# Shaping a minibinder against a STAS/SEC14 domain-containing protein

A phenylalanine sits where a helix of the target meets a loop bearing acidic side chains, placing a nonpolar ring close to negative charge. It belongs to a STAS/SEC14 domain-containing protein from Gammaproteobacteria, and the binder facing it is a 66-residue, three-helix minibinder.

Target sequence: MERIGDIGVFRLEGESRLEPAVKRVAEAIHDARELGLRKLMVVTSGLTGLGPLTVADRLGMVREWAEATQGRLVMAMVTHPDLIDPERFGVVAAASFGLHGNVFTSEAPALDWLGEQP

Starting binder: SLFLERYRGLSIEEFVQEIYPIFDDLLEFKYEEGGGSEEALEYYYRIYLRVRPELIREYKELKARQ

This is the structural model for those sequences.
Amino acid sequence: MERIGDIGVFRLEGESRLEPAVKRVAEAIHDARELGLRKLMVVTSGLTGLGPLTVADRLGMVREWAEATQGRLVMAMVTHPDLIDPERFGVVAAASFGLHGNVFTSEAPALDWLGEQP
Amino acid sequence: SLFLERYRGLSIEEFVQEIYPIFDDLLEFKYEEGGGSEEALEYYYRIYLRVRPELIREYKELKARQ
Repeated sequence: MERIGDIGVFRLEGESRLEPAVKRVAEAIHDARELGLRKLMVVTSGLTGLGPLTVADRLGMVREWAEATQGRLVMAMVTHPDLIDPERFGVVAAASFGLHGNVFTSEAPALDWLGEQP
Repeated sequence: SLFLERYRGLSIEEFVQEIYPIFDDLLEFKYEEGGGSEEALEYYYRIYLRVRPELIREYKELKARQ
């Protein structure tokens, strides 16, 4: 797994359907946990083909990722603005499922935010 | 959606009842995170008023396709 200091980095690029992409992120979460990392940046801004995300899509993905973290990882998602809910519903839902995370449109602020986390 | 698949076979009314804890948990989380502030409650309520009806609509559409 790529690293920037104590932060794991996982990148997805190319065309993908939502379900396979969600599973690949969950696998990256498991890998980061096995390496003993506490911080993960997931970069999905290079993905295409996901389409508009429904409310059900957002709940399903953050529930799956929260389960994968087991409360042991802080996660920053770097993704295309079109995939971010205007009111950041995904971040709120993730937190209620036990995933401490945030979402960004570029890597620099995501790394800054992760650096501020314990 | 894998999320909606979990509720397959339920009526609309049953689905509405089954998703209640999700939104109750979101309210509790946001209220606690905001220190019990009115601003935290307003933010959650805005999300709730938009997101819950949209999720119910998504389930109705799923059932109509079956």

Every structure described here, and every gain, loss or neutral effect, is a computational estimate rather than a measurement. Each step is compared with the parent sequence, meaning the best design so far.

## Step 1: L2I and E58V

The replacements L2I and E58V are flagged for a large predicted loss of affinity. In the binder's N-terminal loop, isoleucine touches target E19 as leucine does. In helix 3, binder E58 lies against target T54 and V55 and hydrogen-bonds to the backbone of V55 and A56. Valine keeps none of these contacts, which may contribute to the loss, although the replacements are not tested separately.

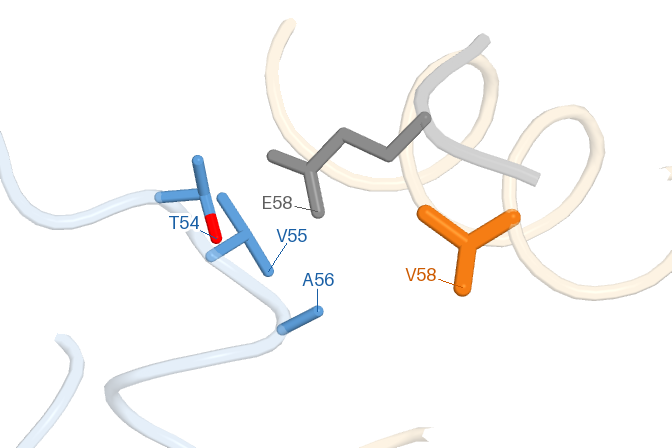
E58V beside target T54, V55 and A56, with the old side chain gray, the new one orange and target residues blue. These views use one predicted model apiece and draw its polar contacts as dashes; the text goes by what most predictions agree on, which may be fewer bonds.

## Step 2: Y7R and E58R

Engineered into the parent sequence, Y7R and E58R are predicted to loosen binding greatly. Binder Y7, in helix 1, only grazes target R63. Arginine there could bring like charges together, while arginine at binder position 58 cannot accept hydrogen bonds as glutamate does. The variant cannot be placed reliably on the target, so both explanations are conjecture.

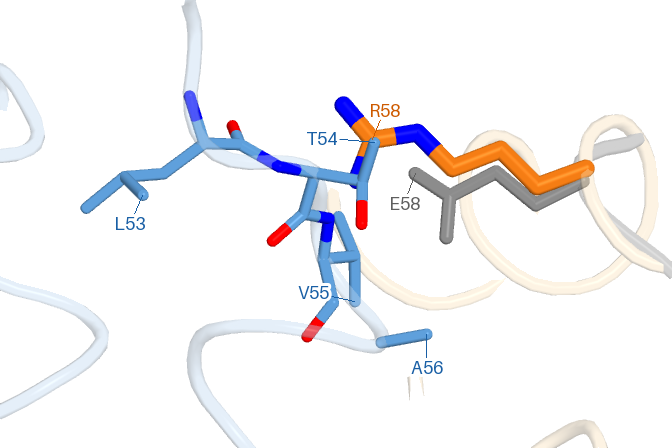
E58R, with the variant laid onto the parent's pose, near target L53, T54, V55 and A56.

## Step 3: I47E

Carrying I47E, the design is expected to bind far more weakly than the parent sequence. Binder I47, in helix 3, rests against target E87 and the phenylalanine F89. Glutamate gives up the ring contact and brings negative charge close to target D85 and E87. Repulsion is the likely problem, and E87 also loses its salt bridge to binder R50 and its backbone hydrogen bond to binder Y43.

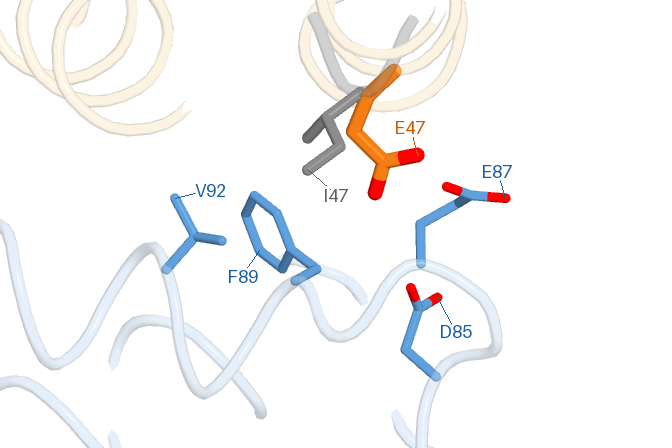
I47E among target D85, E87, F89 and V92.

## Step 4: F29M and E58Q

With F29M and E58Q, modelled binding weakens. In binder helix 2, methionine keeps the contact with target A95 and adds S96. Binder Q58 hydrogen-bonds to target T54 and the A56 backbone, but no longer to the V55 backbone. Binder L2 and F3 also lose touch with target E19 and A56, respectively. A neutral amide may suit this backbone less than a carboxylate, but either replacement could be responsible.

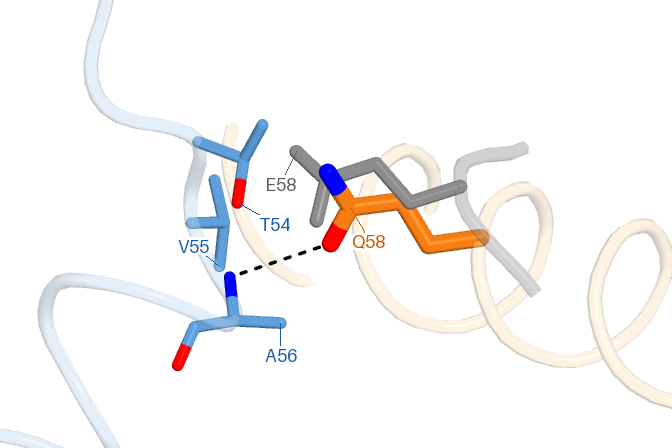
E58Q next to target T54, V55 and A56.

## Step 5: R46Y and E58V

Computed affinity following R46Y and E58V turns out about unchanged, and the starting design remains the parent. In binder helix 3, tyrosine gives up the salt bridge to target E87 but lies against both E87 and F89. Binder V58 again has no stable partner, so the hydrogen bonds of E58 are not indispensable. New packing around target F89, now also reached by binder L26, may offset the lost polar contacts.

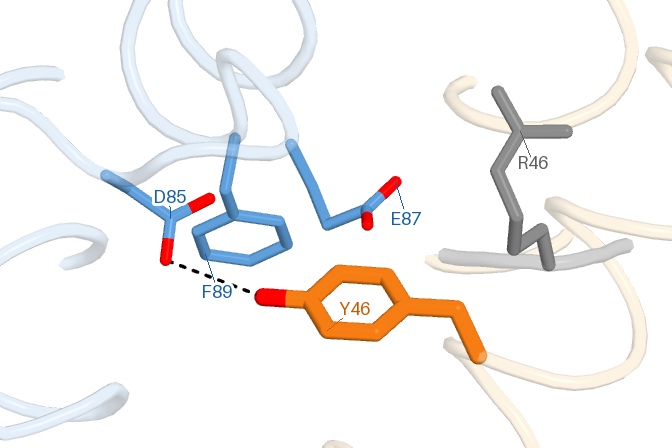
R46Y with target D85, E87 and F89.

## Step 6: L4F

L4F is flagged for a predicted gain in affinity. Both side chains, in binder helix 1, contact target A56, and the broader ring plausibly covers this small nonpolar residue better. The backbone of neighbouring binder F3 gains a hydrogen bond to target R63, while binder L26 leaves target S96. L4F enters the parent sequence.

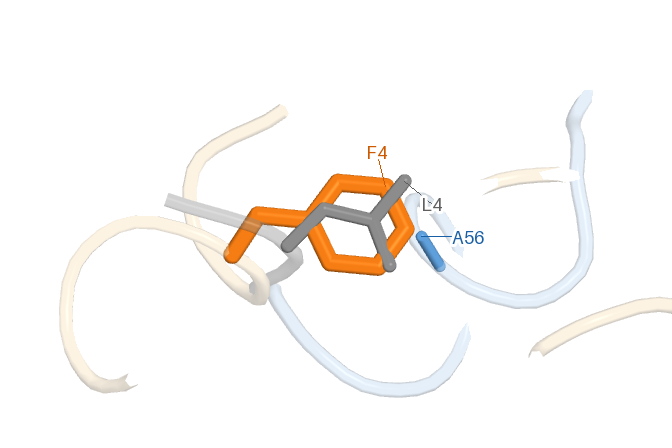
L4F beside target A56.

## Step 7: E5D and F29H

Introduced together, E5D and F29H tighten predicted binding. Binder position 5, in helix 1, has no lasting target contact with either acid, and histidine at binder position 29 drops the phenylalanine's contact with target A95. The contacts do not explain the gain. Both replacements are carried forward.

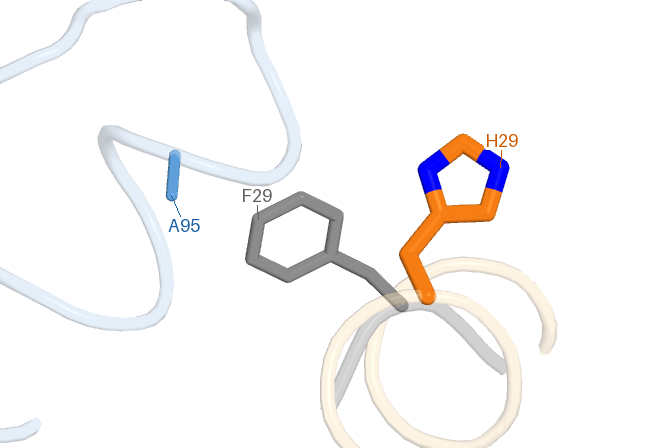
F29H near target A95.

## Step 8: I22L and Y48L

A design bearing I22L and Y48L is expected to be a weaker binder than its parent. Binder position 22, in helix 2, meets target F97 before and after, while position 48, in helix 3, engages the target in neither form. Binder Y43 loses its packing against target E87. Altered packing within the binder may be involved, but the cause is unresolved.

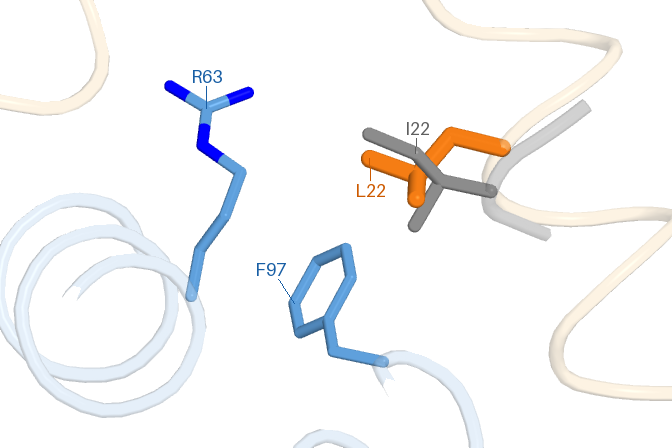
I22L with target R63 and F97.

## Step 9: L55M

With L55M, predicted binding falls sharply. Binder L55, in helix 3, nestles against target V55, A56 and L59. Methionine misses A56, and binder E58 no longer lies against target V55. Since both side chains are nonpolar, shape probably matters here: branched leucine seems to fit the patch better than a flexible, unbranched chain.

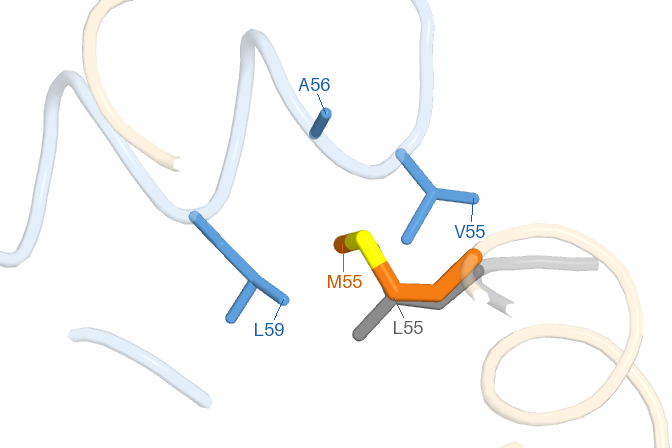
L55M against target V55, A56 and L59.

## Step 10: L2A and F4L

Modelled affinity after L2A and F4L comes out lower. Alanine lacks the reach of binder L2 toward target E19 and V22. F4L retains contact with target A56 but undoes the favorable replacement of step 6. Hydrogen bonds from binder F3 and Y7 to target R63 disappear, as does the salt bridge from binder R6 to target E67. The reversal makes the cost of L2A alone uncertain.

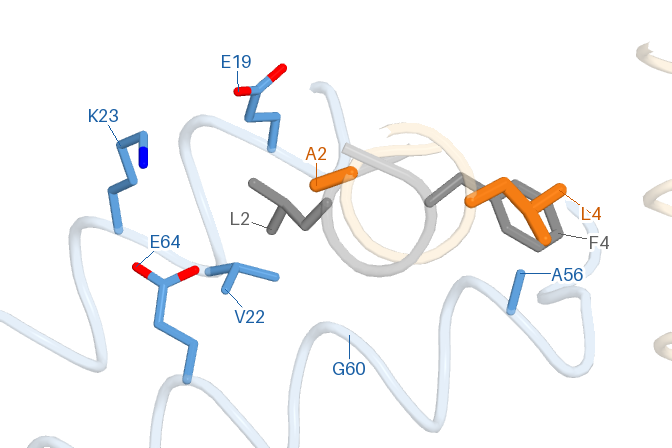
L2A and F4L with target E19, V22, A56 and G60.

## Step 11: V51K

V51K is flagged for a predicted loss of affinity. In binder helix 3, lysine preserves valine's contacts with target V55 and F89 and adds salt bridges to D85 and E87. However, binder Y43 loses its hold on target E87, and binder L26 leaves target V92. The salt bridges may not repay this disruption and the cost of placing a charge among nonpolar groups.

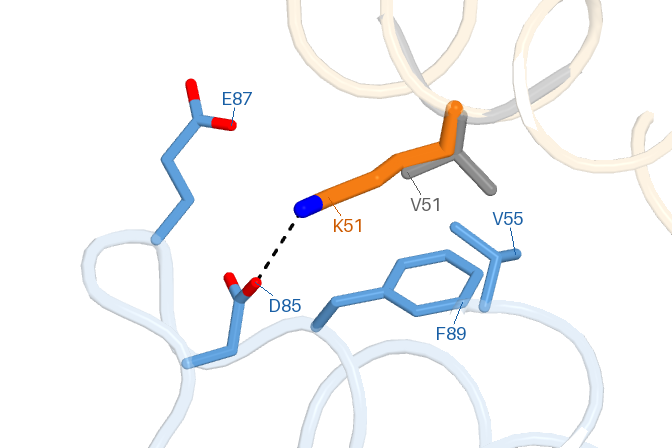
V51K among target V55, D85, E87 and F89.

## Step 12: I22V

Built into the parent sequence, I22V is predicted to loosen binding. Valine still touches target F97, and no contact changes elsewhere. It is shorter than isoleucine by one carbon, so it may fill the space beside the ring less completely.

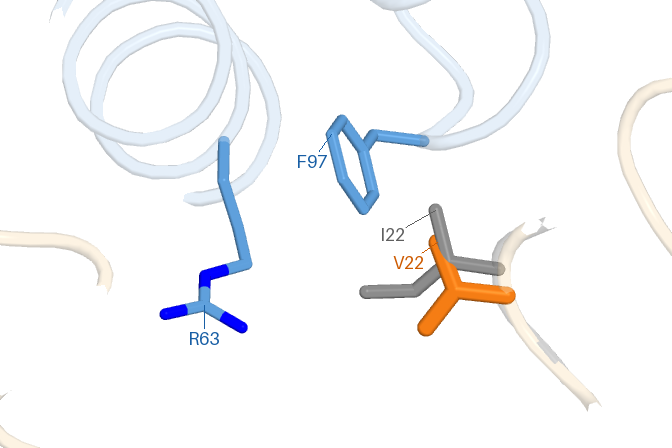
I22V near target R63 and F97.

## Step 13: S1H and V51K

Carrying S1H and V51K, the design is expected to bind more weakly than its parent. Binder S1 only brushes target A56 and D57, whereas histidine rests on A56 and hydrogen-bonds to D57. Binder K51 brings the same salt bridges and contact losses as in step 11. Because V51K is unfavorable alone, it could be masking a benefit from the histidine.

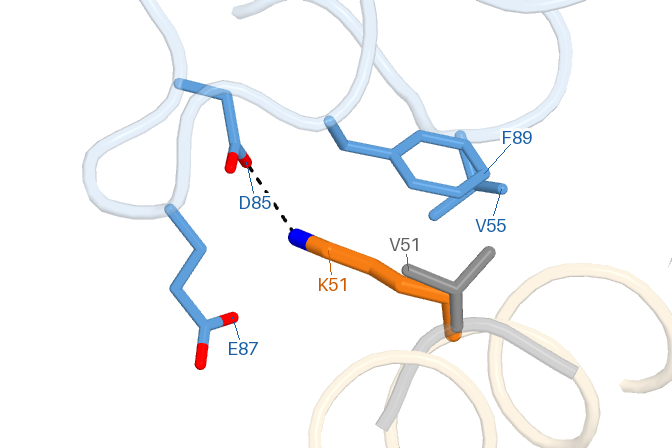
V51K in the double variant, with target V55, D85, E87 and F89.

## Step 14: I22Y

With I22Y, computed binding weakens greatly. Tyrosine retains target F97, reaches L59 and hydrogen-bonds to S96, while binder Y7 loses its hydrogen bond to target R63. The contacts alone do not account for so large a drop, though the bulky ring may strain its surroundings. Taken with the valine and leucine variants, this suggests a space suited to isoleucine's size and shape.

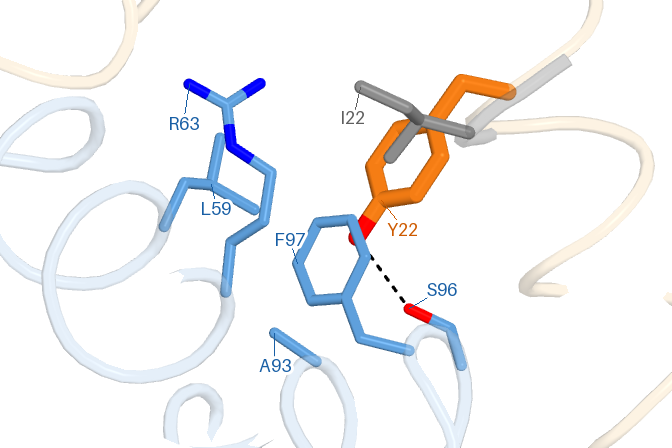
I22Y among target L59, R63, A93, S96 and F97.

## Step 15: F3H and Y43N

Predicted affinity following F3H and Y43N turns out far lower. Binder F3, in helix 1, spans target A56, L59, G60 and R63; histidine picks up D57 but abandons L59 and R63. In helix 3, binder Y43 touches target E87 and V92 and hydrogen-bonds to the E87 backbone, and the shorter asparagine loses all of this. Both large aromatic residues may matter, but their shares cannot be separated.

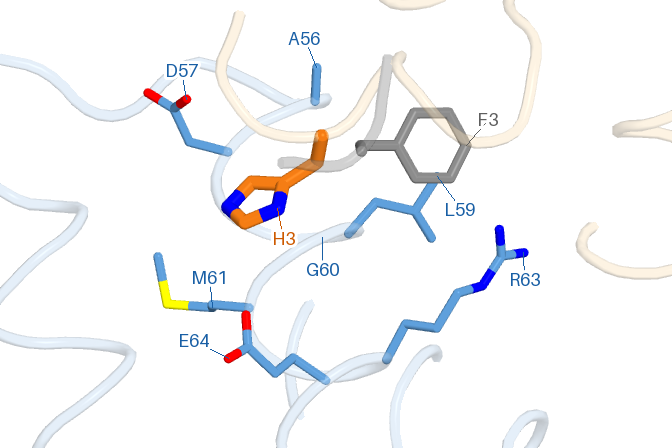
F3H beside target A56, D57, L59, G60 and R63.

## Step 16: S1H and K30V

S1H and K30V are flagged for a predicted affinity gain. Binder H1 again lies on target A56 and hydrogen-bonds to D57, while binder L2 reaches target G60. In helix 2, valine only skims target V92, which binder K30 contacts more fully. The histidine's contacts offer a plausible explanation, although neither replacement is tested alone. Both are kept.

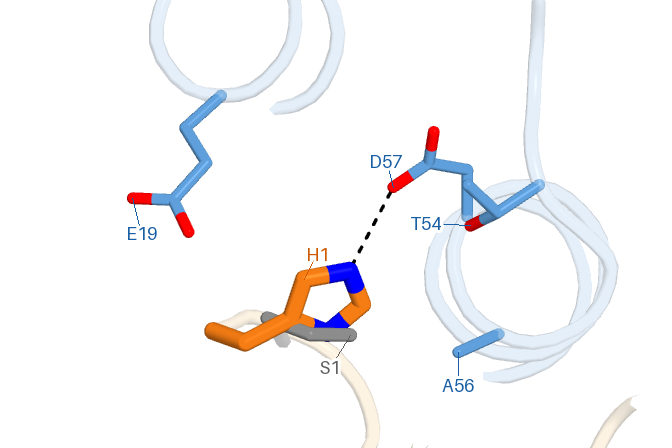
S1H near target E19, T54, A56 and D57.

## The resulting design

The best design overall comes from step 16. It combines S1H, L4F, E5D, F29H and K30V, has a confidently modelled interface, and is predicted to bind far better than the starting sequence.

Final binder: HLFFDRYRGLSIEEFVQEIYPIFDDLLEHVYEEGGGSEEALEYYYRIYLRVRPELIREYKELKARQ

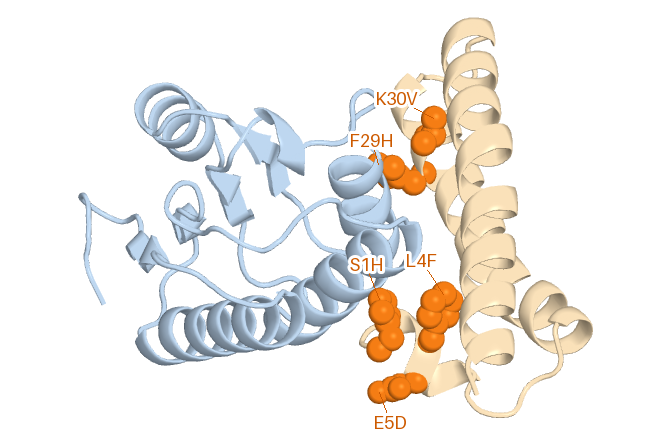
The whole final complex, with the target pale blue, the binder pale orange and side chains that differ from the start as orange spheres.

## What this target wants from a binder

The predictions favor close nonpolar packing on the target helix bearing V55, A56 and L59. The binder supplies it through aromatic F3 and F4 and branched V51 and L55. Nearby, binder H1 offers a hydrogen bond to target D57, and binder L2 reaches target E19 and V22. Binder I22 and L26 extend the packing to target F97 and V92.

Polar contacts complete the favored interface. Binder R46 and R50 pair with the target's acidic loop, while binder Y43 and E58 hydrogen-bond to target backbone. There is some latitude here, since R46Y with E58V is about neutral.

The predictions disfavor an acid at binder position 47, lysine at 51, methionine at 55, a smaller or bulkier residue at 22, and smaller polar residues at 3 and 43 together. On this surface, an added salt bridge or hydrogen bond appears to be worth little if it disturbs the fit around it.